Designing a minibinder against a pyridoxamine 5'-phosphate oxidase N-terminal domain-containing protein

A loop tyrosine, with several arginines nearby, marked the binding site on this target, a pyridoxamine 5'-phosphate oxidase N-terminal domain-containing protein from Actinomycetes. A 69-residue minibinder met the site with two helices and the loop between them. All structures and binding changes described here were predicted by computation, and none was observed in an experiment.

Target sequence: MSRHGLDWDDPRLDGFWSQRRYATVTTLRRDGRPHTVPVAPVVDRTGRRVLILAAGSSQKVRNVEAAGGEARVTVCEIDGRHWVTVEGRAHVVRDPAVVADAERRYAERFRQPRVNPERVIVVVDVDRLLGTLGER

Starting binder: MTKEELIQEAYELLDELIDLGVASDPGDGDGDSPESVVAMMLIAAPTPASLRAAIAILKEQLAEKRAAQ

The predicted pose of the binder on its target:
């Protein structure tokens, strides 16, 4: 049992996830070797999901699709001594309505995304939140 | 300069490079230059030192792109 577990209801998460911040995502290749790259994560707190805009041809998407739609992934956001890691299972969504919704959410946290007709969404269904946000 | 101001400057520089086609949005592709990836990783684990290093990288990339135009 992790000693760094966080509750979805922790009010400090509001501020943490509203600030524009890159994270790292780790996915696994077929042979188990990790692949870690920066991403701009969008948190859907109501759905307890993380949304990652990605090009369909990227290695992270290939890794998630190779795992059959339930790929184990982590997404780590760091802000000095504070950090939040999401652990979960990911799949790829190409539905234009889902992509458009994720793009609207991305624009709220980051910027208007560039036009990319090859864009897909890596959807992480979150199993655990870990991290340290300081004392209350 | 505060950490928040450094974060803002780093993102403004990166956005400019994205608009110029030198960098991609994070997560869109694997083809970013090594310098862009290093800068993005420094921003993803932000301290004042890592942000200043990212800003220096991004400014150099921008200067190189403008000189090539």
């Amino acid at each position: 049992m992790s000693r760094h577990g966080l509750d979805w209801d922790d009010p400090r998460l509001d501020g943490f996830w509203s600030q524009r911040r890159y994270a790292t995502v780790t996915t696994l290749r077929r042979d188990g070797r990790p692949h870690t790259v920066p991403v701009a994560p969008v948190v859907d707190r109501t759905g307890r999901r993380v949304l990652i805009l990605a090009a369909g041809s990227s290695q992270k998407v290939r890794n998630v699709e190779a795992a059959g739609g339930e790929a184990r992934v982590t997404v780590c956001e760091i802000d000095g001594r504070h950090w939040v890691t999401v652990e979960g299972r990911a799949h790829v969504v190409r539905d234009p309505a889902v992509v458009a919704d994720a793009e609207r959410r991305y624009a709220e946290r980051f910027r208007q995304p560039r036009v990319n007709p090859e864009r897909v969404i890596v959807v992480v269904d979150v199993d655990r939140l870990l991290g340290t946000l300081g004392e209350r | 300069m505060t950490k928040e101001e450094l974060i803002q400057e780093a993102y403004e520089l990166l956005d400019e490079l994205i608009d110029l086609g030198v960098a991609s949005d994070p997560g869109d592709g694997d083809g970013d230059s090594p310098e862009s990836v290093v800068a993005m990783m420094l921003i993803a684990a932000p301290t004042p030192a890592s942000l200043r290093a990212a800003i220096a990288i991004l400014k150099e990339q921008l200067a190189e792109k403008r000189a090539a135009q």

Each variant was made from, and compared with, the template, meaning the best design up to that point. Edits always refer to binder residues.

1. D28R reversed the charge of a loop aspartate that formed a salt bridge with target R119 and a backbone hydrogen bond with target A55. The edit was predicted to be very harmful. No reliable binding pose emerged, plausibly because one arginine now faced another.

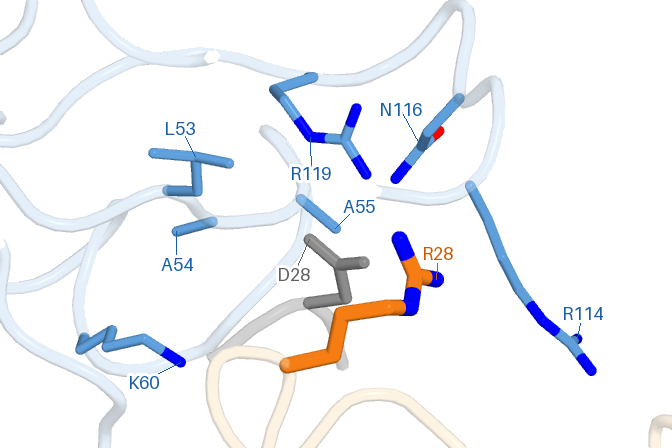
D28R near target A55, N116 and R119, with the old side chain in gray, the new one in orange and target residues in blue. In every panel, a dashed line is a polar contact in that particular model; a bond that most other predictions lack is treated as absent in the text.

2. D19L/G27K/P46M changed residues that respectively paired with target R111, hydrogen-bonded through the backbone to target K60, and rested on target I78 and D79. This set also came out as very harmful in the prediction, leaving the binder's position uncertain. Losing an acid and adding a lysine may both have suited this basic site poorly.

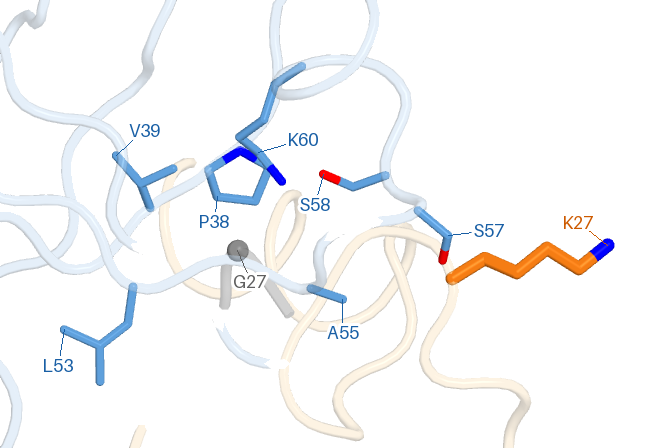
G27K among target A55, S58 and K60.

3. D25S removed a loop acid that only grazed target Y106, R111, P113, R114 and R119. The predicted effect was harmful, and the complex could not be modelled with confidence. Even without close contacts, a negative charge among three arginines probably contributed attraction.

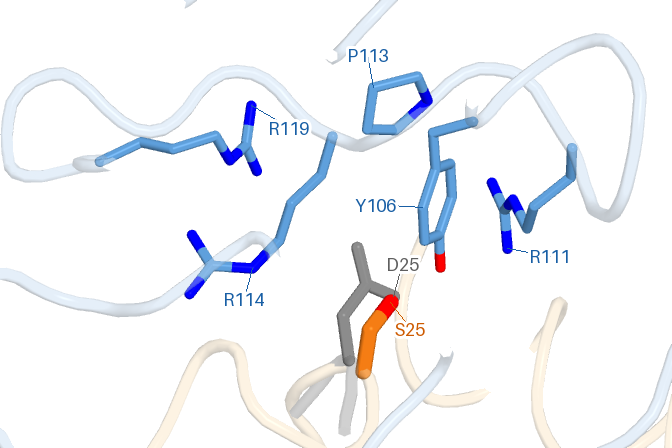
D25S beside target Y106, R111, R114 and R119.

4. D15N/I18L/D28K replaced the acid bridging target R20 and R111, an isoleucine brushing target R111, and the acid paired with target R119. Together they were predicted to be harmful, and no dependable pose was found. The loss of two salt-bridging acids was a likely cause, though the edits were not separated.

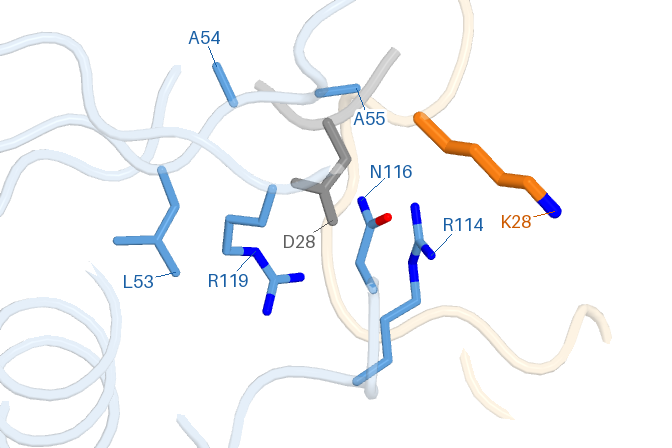
D28K near target A55, N116 and R119.

5. G29F put a large ring on a loop glycine that lay at the edge of contact with target A55. It was predicted to be harmful. The binder had no clear placement, perhaps because the loop needed glycine's small size or backbone freedom.

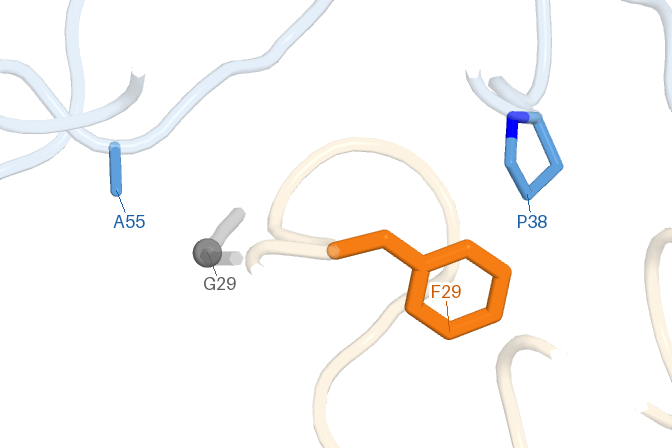
G29F with target P38 and A55.

6. P26D placed an acid where proline lay against target Y22 and V39. The computed outcome was harmful, with no well-defined complex. Although the wider site was basic, this patch was largely nonpolar, and burying a charge there was probably costly.

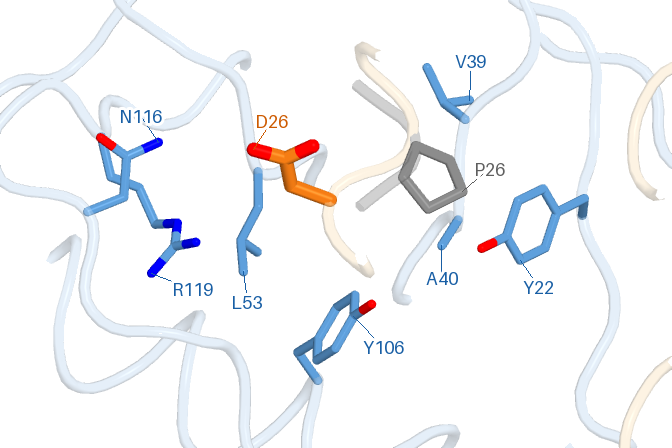
P26D near target Y22, V39 and A40.

7. A44F enlarged a second-helix alanine that touched target Y22 and A23. The edit was predicted to be harmless but no improvement, so it was not kept. The ring reached target T24 and I78, and binder A39 gained contact with target Y22 and P38. Binder K3, however, lost its salt bridge to target D79, and binder M41 lost some packing, so gains and losses may have cancelled.

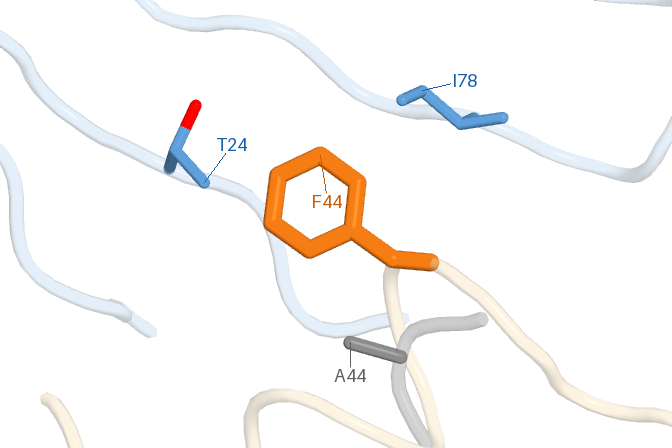
A44F beside target T24 and I78.

8. I18D/D19S/M41S altered a light contact and a salt bridge with target R111, along with a second-helix methionine spread across target T24, T36, V37 and P38. The combination was predicted to be harmful. It gave no trustworthy pose, but the serines would be expected to give up both the charge pair and the nonpolar packing.

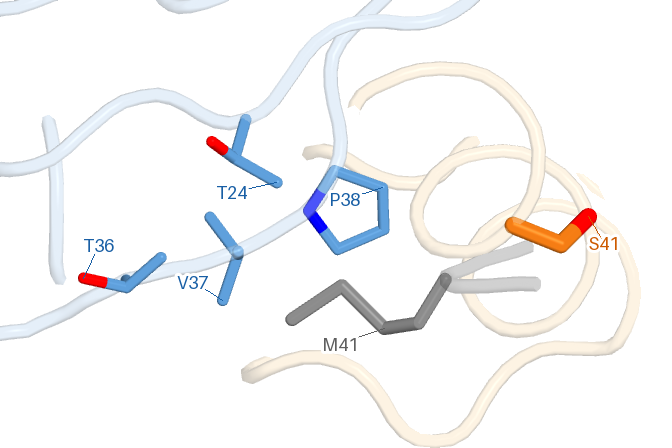
M41S with target T24, T36, V37 and P38.

9. I7V/D19L/P46R changed a first-helix residue without steady target contact, an acid paired with target R111, and the proline on target I78 and D79. A harmful effect was predicted, and the starting design remained the template. The binding geometry was unresolved. As in variants 2 and 8, the loss of binder D19 was a possible cause.

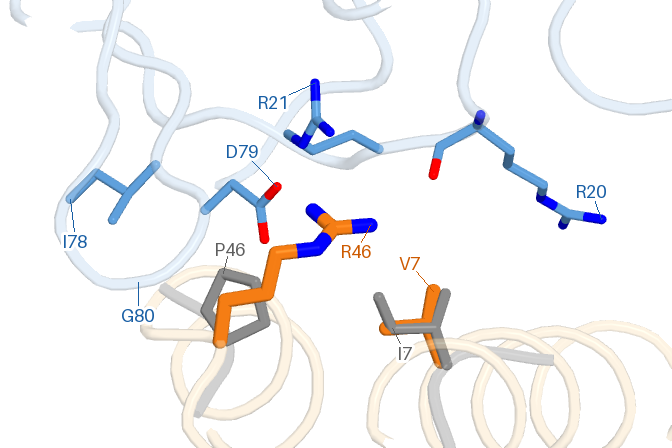
P46R and I7V with target R20, R21, I78 and D79.

10. L14T/D25E/A45G replaced a first-helix leucine lying on target Y22, lengthened the loop acid loosely placed near target Y106 and R111, and trimmed an alanine skimming target I78. The set was predicted to be helpful and became the template. Binder E25 formed a salt bridge with target R111, hydrogen-bonded to target Y106 and the R114 backbone, and lay against target P113. Binder T14 and G45 made only faint contacts. Glutamate's extra reach seemed the likeliest explanation, although this variant did not isolate it.

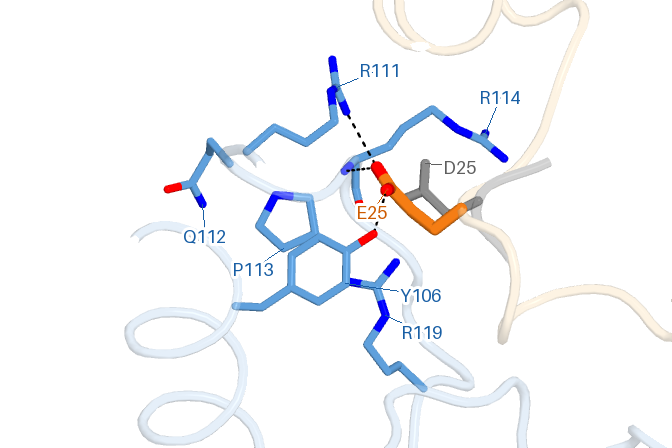
D25E among target Y106, R111, P113 and R114.

11. P26I/D28W/I43H changed the proline on target Y22, V39 and A40, the acid bonded to target N116 and R119, and a second-helix isoleucine covering target Y22, A23, T24 and P38. The prediction marked it as severely harmful and offered no convincing pose. A lost salt bridge, extra bulk in the loop or a polar ring on a nonpolar patch could each have contributed.

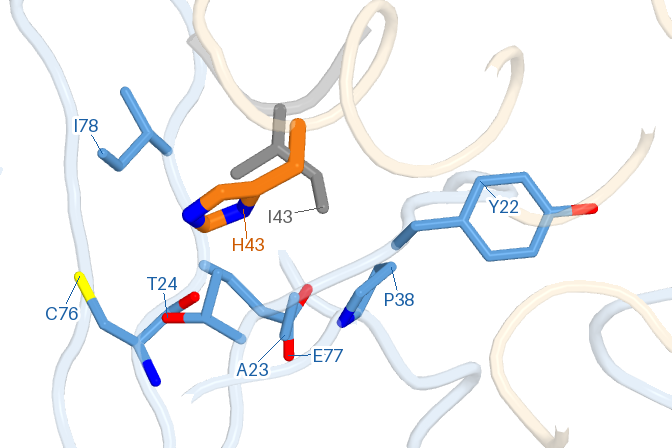
I43H near target Y22, A23, T24 and P38.

12. D15F exchanged the first-helix acid between target R20 and R111 for an aromatic ring. This was predicted to be harmful. The ring lay against target R20, F110 and R111, but both salt bridges were gone, and the packing apparently could not make up for them.

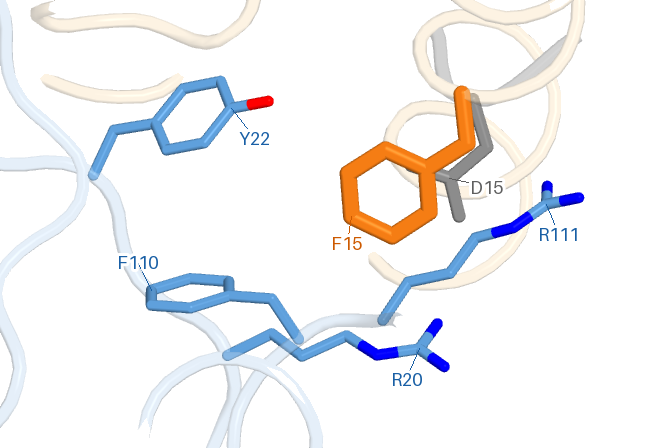
D15F beside target R20, F110 and R111.

13. E25D/G27D/D30N shortened the glutamate reaching target Y106 and R111, added a side chain to the glycine bonded to target K60, and neutralized an aspartate on target S58 and Q59. These loop edits were predicted to be strongly harmful, and the binder could not be placed reliably. Net charge was unchanged, which suggested that the loop's shape and the placement of its acids mattered.

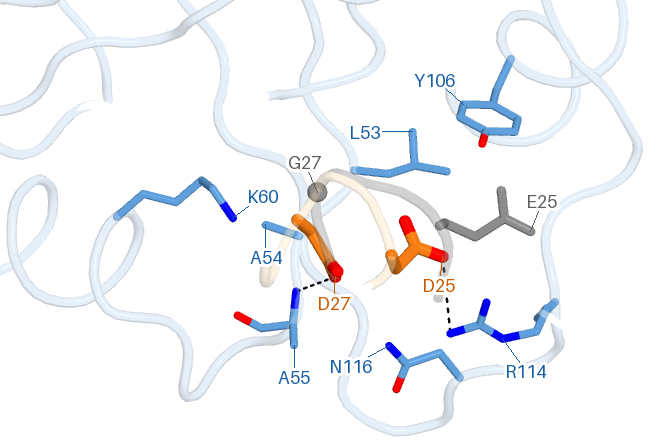
G27D and E25D with target A55, K60, Y106 and R114.

14. P26N put a neutral, polar side chain in place of the proline on target Y22, V39 and A40. Its predicted effect was very harmful, with no credible bound arrangement. Taken with P26D, this suggested that the patch disfavored polar groups whether or not they were charged.

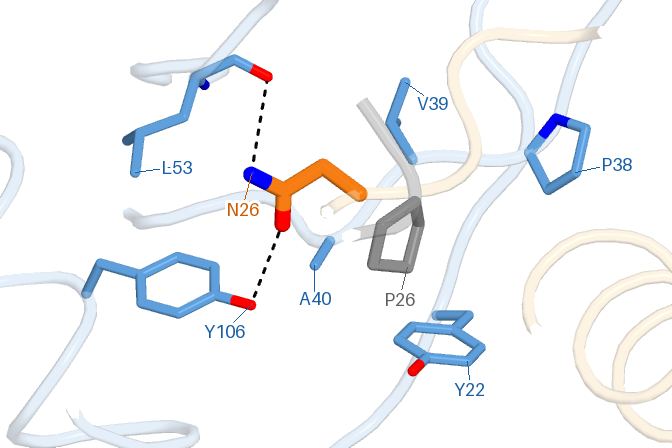
P26N near target Y22, P38, V39 and A40.

15. P26I, this time alone, replaced the same proline on target Y22, V39 and A40. The edit was predicted to be helpful and was carried forward. Isoleucine packed against target Y22, P38 and V39 and made a backbone hydrogen bond with target A40, while binder D28 regained its backbone bond to target A55. A better nonpolar fit was a likely reason, and the harm in variant 11 now appeared to involve its other edits.

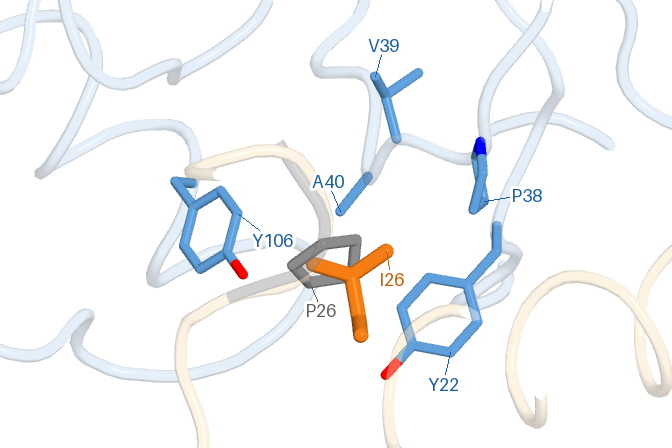
P26I near target Y22, P38, V39 and A40.

16. G21K/I26L/I43V changed a loop glycine just reaching target R114 and the two isoleucines lying on target Y22 and P38. The trio was harmful in the prediction. Binder K21 gained a backbone bond to target R114, but binder L26 lacked the bond to target A40, and binder V43 fell short of target T24 and P38. Binder E25 also lost its hydrogen bond to target Y106. The losses probably outweighed the gains, though no single edit could be blamed.

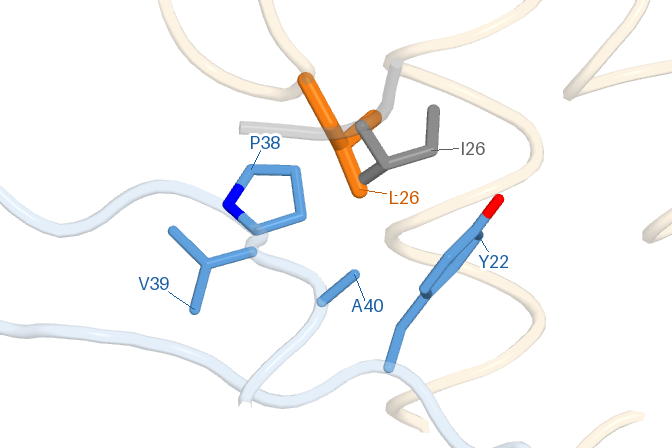
I26L with target Y22, P38, V39 and A40.

17. Y11W enlarged a first-helix tyrosine that leaned on target R20 and Y22. It was predicted to be very harmful. Tryptophan kept the contact with target R20 but lost target Y22, and binder I26 lost its bond to target A40. The larger ring may have fitted poorly, but these modest changes did not fully explain so large an effect.

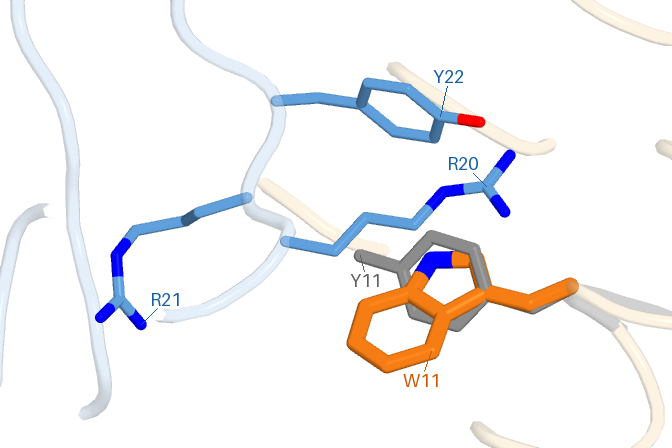
Y11W beside target R20, R21 and Y22.

18. T14L restored the original leucine where threonine made scant contact with target Y22. The reversal was predicted to be helpful and entered the template. Leucine again packed against target Y22, probably covering its ring better. The bond from binder I26 to target A40 disappeared, so it seemed dispensable. Variant 10 had likely gained despite L14T, showing how an unfavorable edit can travel in a favorable set.

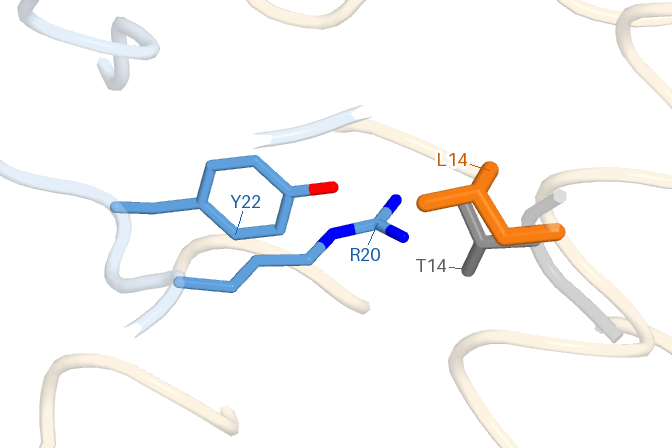
T14L with target R20 and Y22.

19. S36A removed the hydroxyl from a second-helix serine at the fringe of target P38. Predicted to be harmless, it left expected binding about the same and was not adopted. Alanine touched target P38 just as lightly, suggesting that the hydroxyl had contributed little.

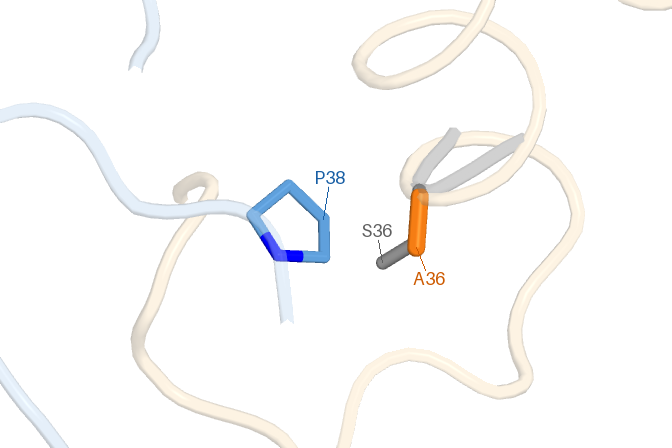
S36A beside target P38.

The best design overall was variant 18, which differed from the start by D25E/P26I/A45G. It was predicted to bind far better than the starting design, and its interface was modelled with confidence.

Final binder: MTKEELIQEAYELLDELIDLGVASEIGDGDGDSPESVVAMMLIAGPTPASLRAAIAILKEQLAEKRAAQ

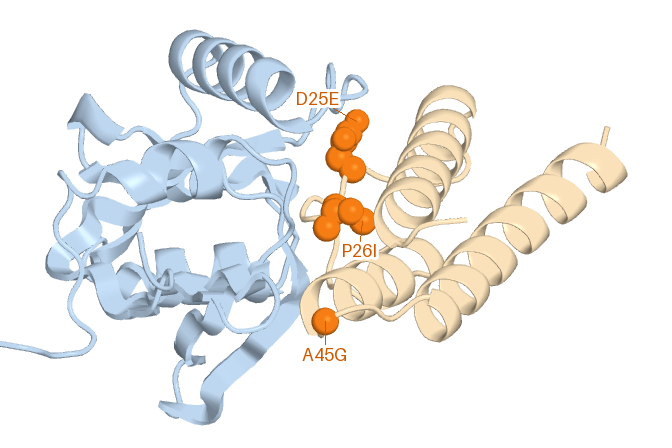
The whole final complex, with the target in pale blue, the binder in pale orange and the side chains that differ from the start as orange spheres.

The predictions favored a binder that surrounded target Y22 and the neighboring P38 with well-fitted, mostly nonpolar side chains: tyrosine at binder position 11, leucine at 14 and isoleucine at 26, supported by binder A39, M40, L42 and I43 on the second helix. They also favored precisely placed acids. Binder D15 paired with target R20 and R111, binder D19 and the long E25 with target R111, and binder D28 with target R119. Glycines at binder positions 27 and 29 offered their backbone to target K60. The case for binder D19, G27 and I43, and for glutamate over aspartate at 25, rested on contacts and combined edits only.

The binder changes to avoid, by the same predictions, were a polar side chain at 26, a positive charge at 28, loss of the acid at 15 or 25, a bulky ring at 29, tryptophan at 11 and threonine in place of leucine at 14.